Scientist: The target is a DUF302 domain-containing protein from Chloroflexota: MFNEQVESLRSLHITHFTVEHVVVPSRYSFEEIITALEARVGVYGNWEIIPHQLAASKASWEDVSEKITPLIGESGFTTFVKMEQGLLLSLTGKPKRIVQYVLGNPMIGVMMIEEVPEAGLYIPPKLLVYEDYDRRAFVSYDRTASLLSQYQNEQLTQIAKLVDHKLDELAKAVTGNDIIATNDSGIN

The starting design is an 87-residue minibinder: MKKKKKEEGSSGFKEAMKRAIRKAASEKGVGPEDLSREQLVEMVKEFYRKHFGANGSNDISEEELEIFLKLARNIIKELKKEEEKED

This is the structural model for those sequences.
């Protein structure tokens, strides 16, 4: 009993919080989702070089927005990383298509990090496009506001809801489905 | 500018929004806290178009507008505290 309490105290820097995990089944094929998504998001390019150049020139907010805005797609996002996680599965003879996108808007990201620097752990958000064994396609992500709720910062939460609105709209557009909450009934 | 206010000079976004709020208030001949909702909406829409507007559908949505209005009102509270400290 006392030893278990001491082990709990050794993890005082560990917190637990509830995340809204979204899974949207698609009316469209995996290929159609990818095509629709990539038509709606931009491509950031060399994301490490642009911030260094802007910082070195002591760019104003206006200078930064002029550089970043052309890289943003109609969804309000640009893609920083596209990771084809399913490629190694092809080596097992059981290919399954799985793509993770790391996407966001650097202007919104700076707004969030300004409120809470640790928010950088969870942003830019990740969005997964994948198939199950029946070739049915899905889009999945965790809502940014729920991930950041642990910091109990009102302005951060409001900015994160801006991101979640854009994520929800993108997911609906590329899957052809609405997002329906399944937790409202109180039944698991 | 005032060197003792380093915390308020740390954000490009907040400073850009402060400039927009002060400009709107000056144009209307009122203090920032006296801007009407309609005047704030006009300012936010212009700010959004300038900094988030790009090709395609870059008009601010109603949900985004409400978020930016909350941000603007919080910044107005900060401006009021700054003026009270200075005077």
């Amino acid at each position: 009993m006392f030893n278990e309490q001491v082990e709990s105290l050794r993890s005082l820097h560990i917190t637990h919080f509830t995340v809204e995990h979204v899974v949207v089944p698609s009316r469209y094929s995996f290929e159609e989702i990818i095509t629709a998504l990539e038509a709606r998001v931009g491509v950031y390019g060399n994301w490490e070089i642009i911030p260094h150049q802007l910082a070195a020139s002591k760019a104003s907010w206006e200078d930064v927005s002029e550089k970043i805005t052309p890289l943003i797609g109609e969804s309000g996002f640009t893609t920083f990383v596209k990771m084809e996680q399913g490629l190694l599965l092809s080596l097992t003879g059981k290919p399954k298509r799985i793509v993770q996108y790391v996407l966001g808007n650097p202007m919104i990201g700076v707004m969030m990090i300004e409120e809470v620097p640790e928010a950088g752990l969870y942003i830019p958000p990740k969005l997964l496009v994948y198939e199950d064994y029946d070739r049915r396609a899905f889009v999945s992500y965790d809502r940014t506001a729920s991930l950041l709720s642990q910091y109990q910062n009102e302005q951060l939460t409001q900015i994160a809801k801006l991101v979640d609105h854009k994520l929800d709209e993108l997911a609906k557009a590329v899957t052809g489905n609405d997002i329906i909450a399944t937790n409202d009934s109180g039944i698991n | 500018m005032k060197k003792k206010k380093k915390e308020e000079g740390s954000s490009g976004f907040k400073e850009a929004m402060k400039r927009a709020i002060r400009k709107a208030a000056s144009e209307k001949g009122v203090g920032p806290e006296d801007l009407s909702r309609e005047q704030l909406v006009e300012m936010v829409k212009e700010f959004y178009r300038k900094h988030f507007g790009a090709n395609g559908s870059n008009d601010i949505s109603e949900e985004e507008l409400e978020i930016f209005l909350k941000l603007a009102r919080n910044i107005i509270k900060e401006l009021k505290k700054e003026e009270e400290k200075e005077d």

What is the site like?

Colleague: Mostly helical, with the target's hydrophobic Trp61, Met107, Ile108, Met111, Ile159 and Leu162 among polar residues such as Glu114, Gln155 and His165. Nothing here is measured: structures and outcomes alike are computed predictions. Each step makes replacements in the best binder so far, the reference.

Scientist: I need a binder at least as good as the start. Does E63V+F68D clear that bar?

Colleague: No, it is predicted to fall far short. Binder Glu63 originally hydrogen-bonds to target His165, and Phe68 rests against target Leu162. The variant has no reliable pose, but putting a charged aspartate against leucine is a plausible cost.

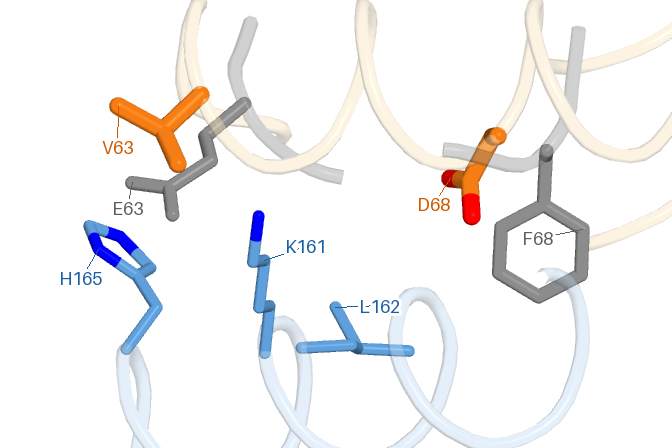
E63V+F68D, with old side chains gray, new ones orange, and target Lys161, Leu162 and His165 blue. Dashes in these pictures mark polar contacts in a single prediction; the description keeps to bonds found in a majority of the models.

Scientist: Does K5E+F13W+H51N+L71I raise, lower or preserve binding?

Colleague: Preserves it, as modelled, so the reference stays. Binder Trp13 adds contacts with target Ile159 and Glu114, while Asn51 keeps the hydrogen bond to target Trp61 but loses histidine's packing and its bond to Ser65. Binder Ile71 only grazes the surface, and position 5 stays unengaged. Gains and losses may cancel.

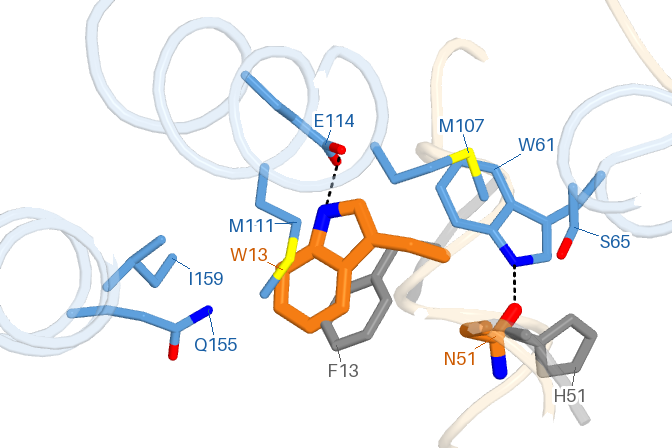
F13W and H51N, with target residues including Trp61, Ser65, Glu114 and Ile159.

Scientist: How does F13W+F47G+Y48E+F68Y compare with the reference?

Colleague: It is predicted to bind worse. All these positions start out aromatic, with binder Phe13 against target Trp61 and Met111. No dependable pose emerges to explain the loss, though removing the rings at 47 and 48 might destabilize the binder's third helix.

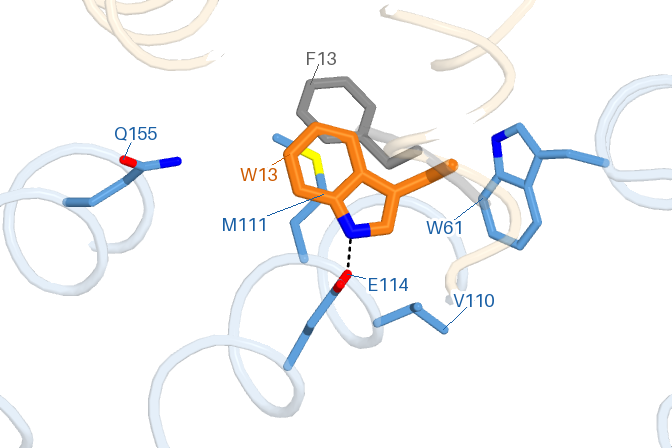
F13W, with target Trp61, Val110, Met111 and Glu114.

Scientist: What is your best estimate for E63V alone?

Colleague: It strengthens binding, by this prediction, and becomes the reference. In the binder's fourth helix, valine gives up the hydrogen bond to target His165 but still lies against it, and binder Phe52 gains contact with target Trp61. Nonpolar contact apparently suffices here, which points to F68D as the trouble in the first step.

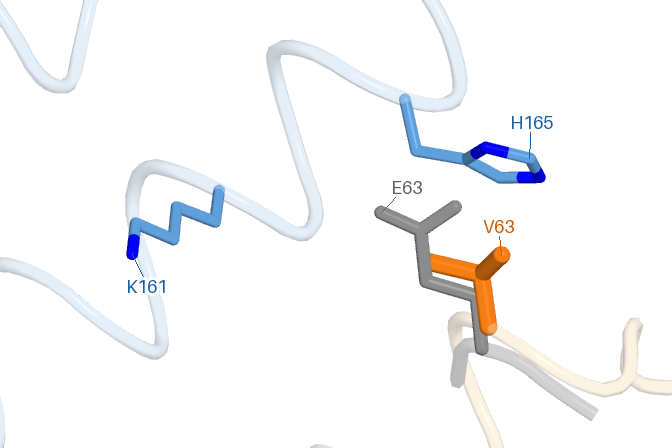
E63V, with target Lys161 and His165.

Scientist: Your verdict on Y48D+H51L+A54Y+N74H: tighter, looser or the same?

Colleague: Looser, in the prediction. Binder Asp48 loses tyrosine's hydrogen bond to target Lys166, and Leu51 leaves target Trp61 and Ser65 for Ile108 and Met111. Binder His74 meets target Gln155, while Tyr54 finds no lasting partner. The pose shifts, taking binder Phe52 off target Trp61, Met107 and Met111, and no single replacement can be blamed.

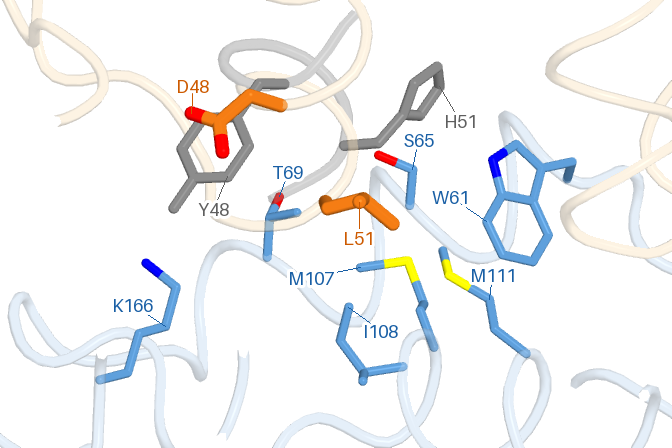
H51L and Y48D, with target residues including Trp61, Ser65, Ile108, Met111 and Lys166.

Scientist: Up, down or flat after A16W?

Colleague: Predicted binding is sharply down. Ala16, in the binder's second helix, sits against target Trp61. Tryptophan reaches on to target Ser65 and Met107, while binder His51 loses its hold on Trp61 and its packing against Ser65. The large ring probably crowds the histidine out.

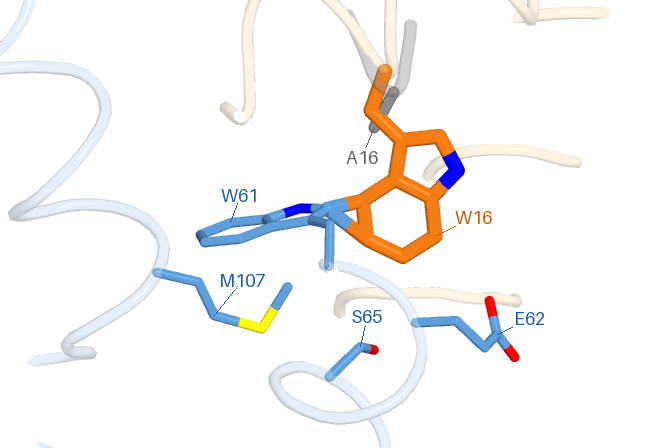
A16W, with target Trp61, Glu62, Ser65 and Met107.

Scientist: Does F13W+F68W at least match the reference?

Colleague: Yes, it is predicted to surpass it, and both replacements carry forward. The rings keep their packing partners: target Trp61 and Met111 for position 13, Met111 and Leu162 for 68. Position 13 loses a backbone hydrogen bond to target Glu114, and binder Phe52 leaves Trp61, while binder Glu64 gains packing against target Lys166. Larger rings may fill this hydrophobic surface better, but neither earns the credit alone.

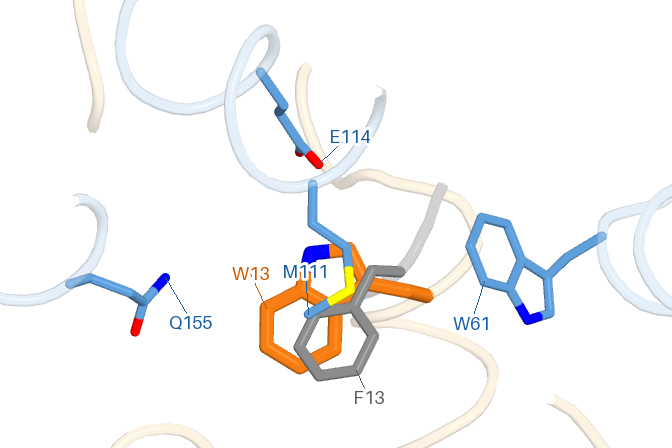
F13W, with target Trp61, Met111, Glu114 and Gln155.

Scientist: Does K70A+L71Q raise, lower or preserve binding?

Colleague: Lowers it, as computed. Binder Ala70 loses lysine's contact with target Gln158. Gln71 hydrogen-bonds to target Gln155 but gives up leucine's packing against Gln155 and Ile159. A polar bond seemingly cannot repay the packing lost along the binder's fourth helix.

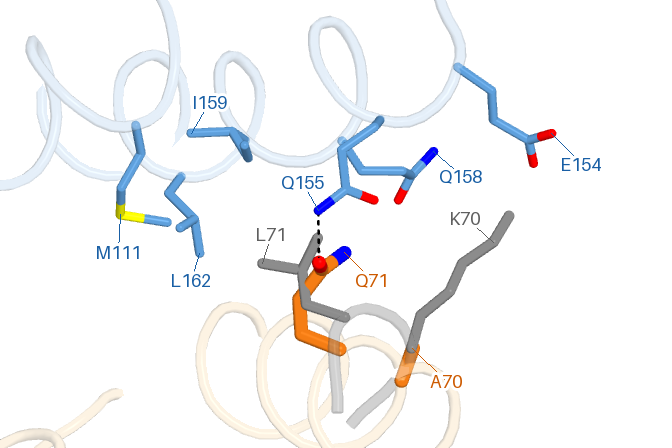
K70A+L71Q, with target residues including Gln155, Gln158 and Ile159.

Scientist: Following F52Y+S61D+V63K+I67P, how does the binder compare?

Colleague: It is expected to bind far worse than the reference. Binder positions 52, 61 and 63 keep their partners, but Pro67 retains only target Leu162, losing Gln158 and Lys161. Binder His51 also loses its hydrogen bond to target Trp61. Proline within a helix is the likeliest culprit, though it is not tested alone.

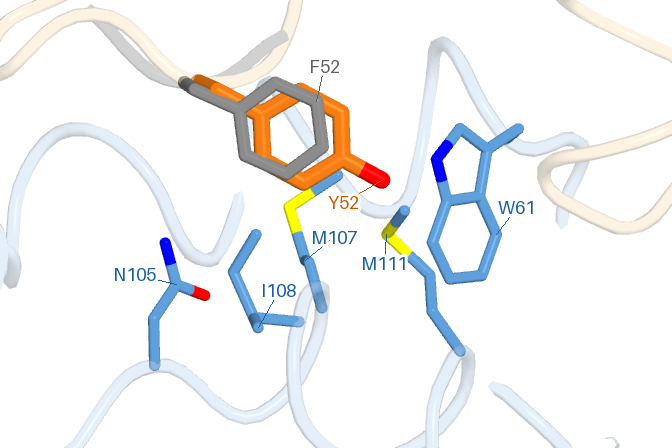
F52Y, with target Trp61, Asn105, Met107, Ile108 and Met111.

Scientist: Would you estimate that W13F+G53S+V63E+L71I strengthens, weakens or preserves binding?

Colleague: Preserves it, by this prediction, so it is not adopted. Binder positions 13 and 63 revert, and Ser53 only brushes target Thr69. Binder Ile71 adds target Gln158 and Leu162 to leucine's partners, plus a backbone hydrogen bond to Gln155. That wider contact may offset the reversions.

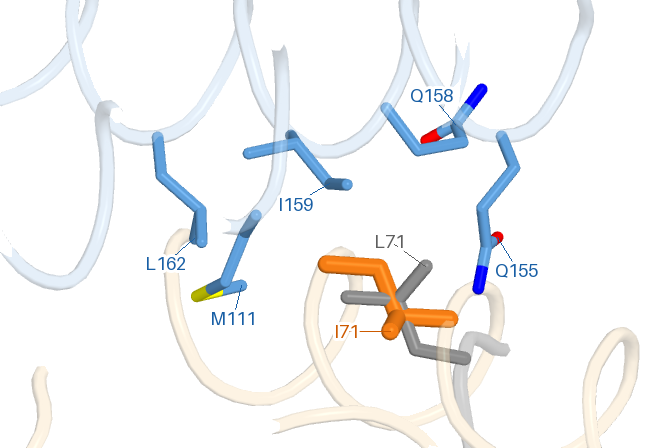
L71I, with target Gln155, Gln158, Ile159 and Leu162.

Scientist: Tighter, looser or the same with G9L+K50R?

Colleague: The same, as modelled, and the reference stands. Leu9, in a binder loop, finds no stable partner, and Arg50 keeps the positive charge while just skimming target Ser65. Both look peripheral.

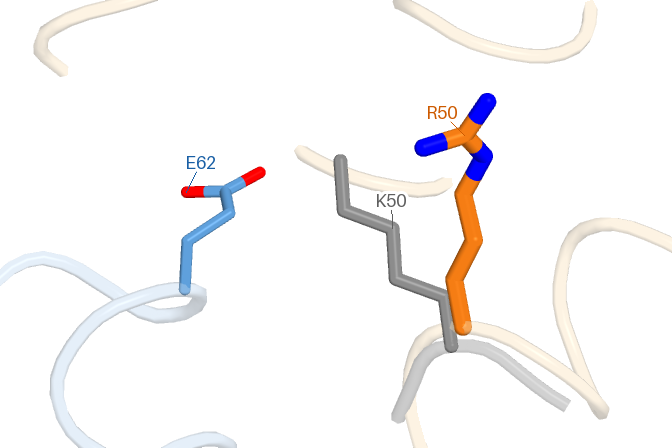
K50R, with target Glu62.

Scientist: Is binding up, down or flat after M1V+S10H+E64S+I67D?

Colleague: Far down, in the prediction. In the reference, binder Glu64 forms a salt bridge with target Lys166 and a hydrogen bond with His165, and Ile67 lies across target Gln158, Lys161 and Leu162. Binder positions 1 and 10 hardly participate. The variant cannot be placed with confidence, so I can only infer that losing the bridge and charging a hydrophobic contact do the damage.

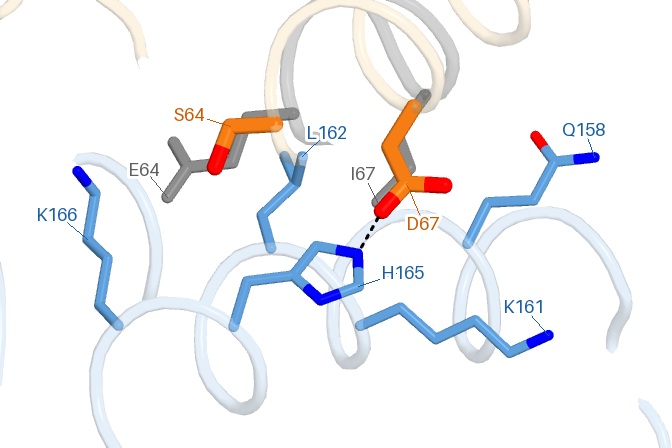
I67D and E64S, with target Gln158, Lys161, Leu162, His165 and Lys166.

Scientist: Does N58K clear the bar set by the reference?

Colleague: It is predicted to match it, without displacing it. This binder loop position has no persistent target contact as asparagine or lysine, which may be why the added charge matters little.

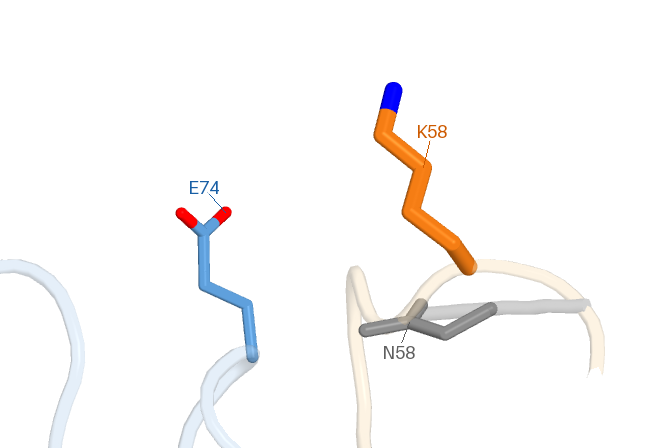
N58K, with target Glu74.

Scientist: Is binding raised, lowered or preserved by A54Y?

Colleague: Preserved, as computed, so alanine stays. Binder Ala54 lightly brushes target Ile72 and Gly73 from a loop, and tyrosine settles against nothing. Extra bulk seems to offer little without a partner.

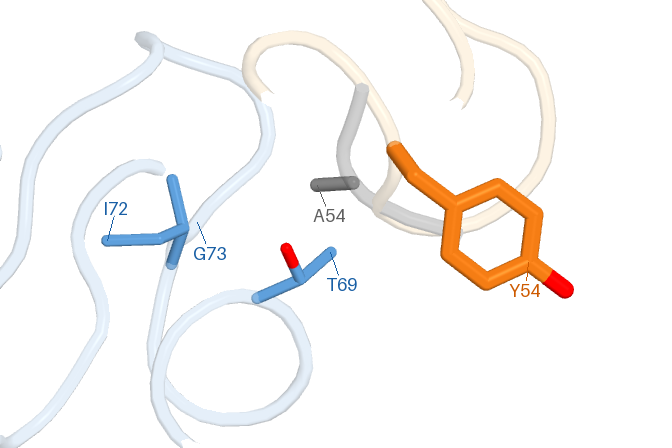
A54Y, with target Thr69, Ile72 and Gly73.

Scientist: How does S11N+L71Y fare against the reference?

Colleague: It is predicted to bind far worse. Binder Asn11 leaves target Glu114 for Ala59, Ser60 and Trp61, while Tyr71 abandons target Gln155 and Ile159 for Met111. Binder His51 loses target Trp61, and Phe52 loses target Met107. Tyrosine may be too bulky here, but either replacement could be responsible.

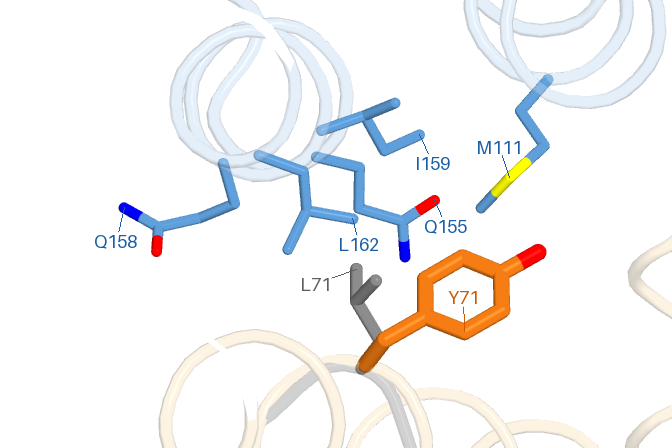
L71Y, with target residues including Met111, Gln155 and Ile159.

Scientist: And your best estimate for S11F+W13F+E15A+L71I?

Colleague: It strengthens predicted binding and becomes the reference. Binder Phe11 trades serine's hydrogen bond to target Glu114 for a hydrophobic patch of target Trp61, Val64 and Val110. The backbones of binder Phe13 and Lys14 now bond to Glu114, while Ala15 makes no steady contact. Binder Ile71 again spans target Gln155, Gln158, Ile159 and Leu162. Broader packing plausibly explains the gain, though the credit belongs to the set.

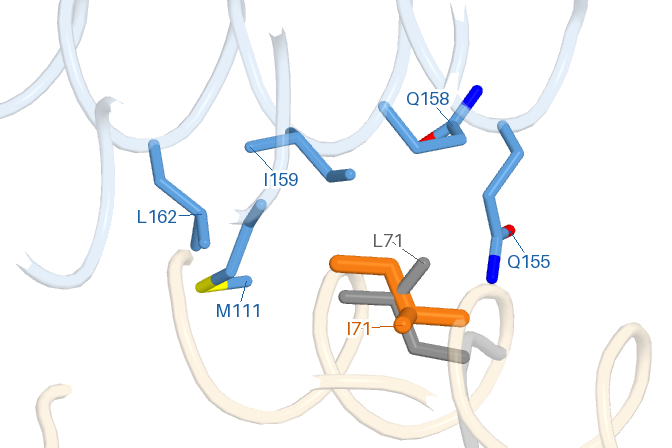
L71I, with target Met111, Gln155, Gln158, Ile159 and Leu162.

Scientist: Which design is best overall?

Colleague: That one, carrying S11F+E15A+E63V+F68W+L71I relative to the start. It has a confidently modelled interface and is predicted to bind far better than the starting design: MKKKKKEEGSFGFKAAMKRAIRKAASEKGVGPEDLSREQLVEMVKEFYRKHFGANGSNDISEVELEIWLKIARNIIKELKKEEEKED

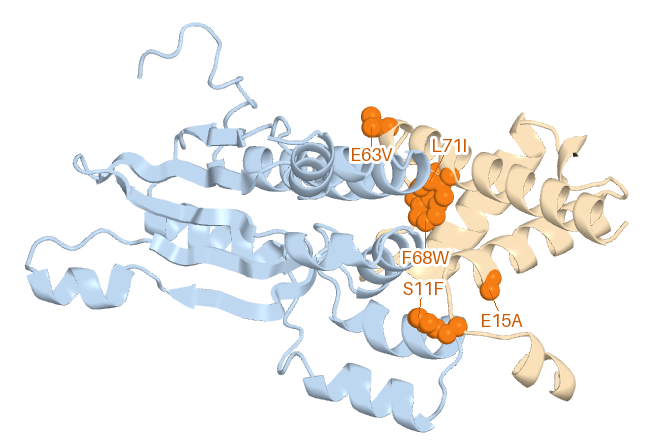
The final complex, with the target pale blue, the binder pale orange, and side chains that differ from the start as orange spheres.

Scientist: So what does this target want from a binder?

Colleague: The predictions favor aromatic side chains over its hydrophobic surface: binder Phe11 and Phe13 around target Trp61, Phe52 on target Met107, Ile108 and Met111, and Trp68 on target Met111 and Leu162. Position 13 also accepts tryptophan. Along the binder's fourth helix, they favor branched, nonpolar Val63, Ile67 and Ile71. The best design also keeps binder His51 against target Trp61 and Ser65, with salt bridges from binder Lys14, Arg19 and Glu64 to target Glu115, Glu62 and Lys166, respectively.

They favor keeping binder position 16 small. With less certainty, since these replacements come in groups, they argue against aspartate at 67 or 68, proline at 67, glutamine or tyrosine at 71, and stripping the rings from 47 and 48. The replacements tried at 9, 50, 54 and 58 appear to offer little.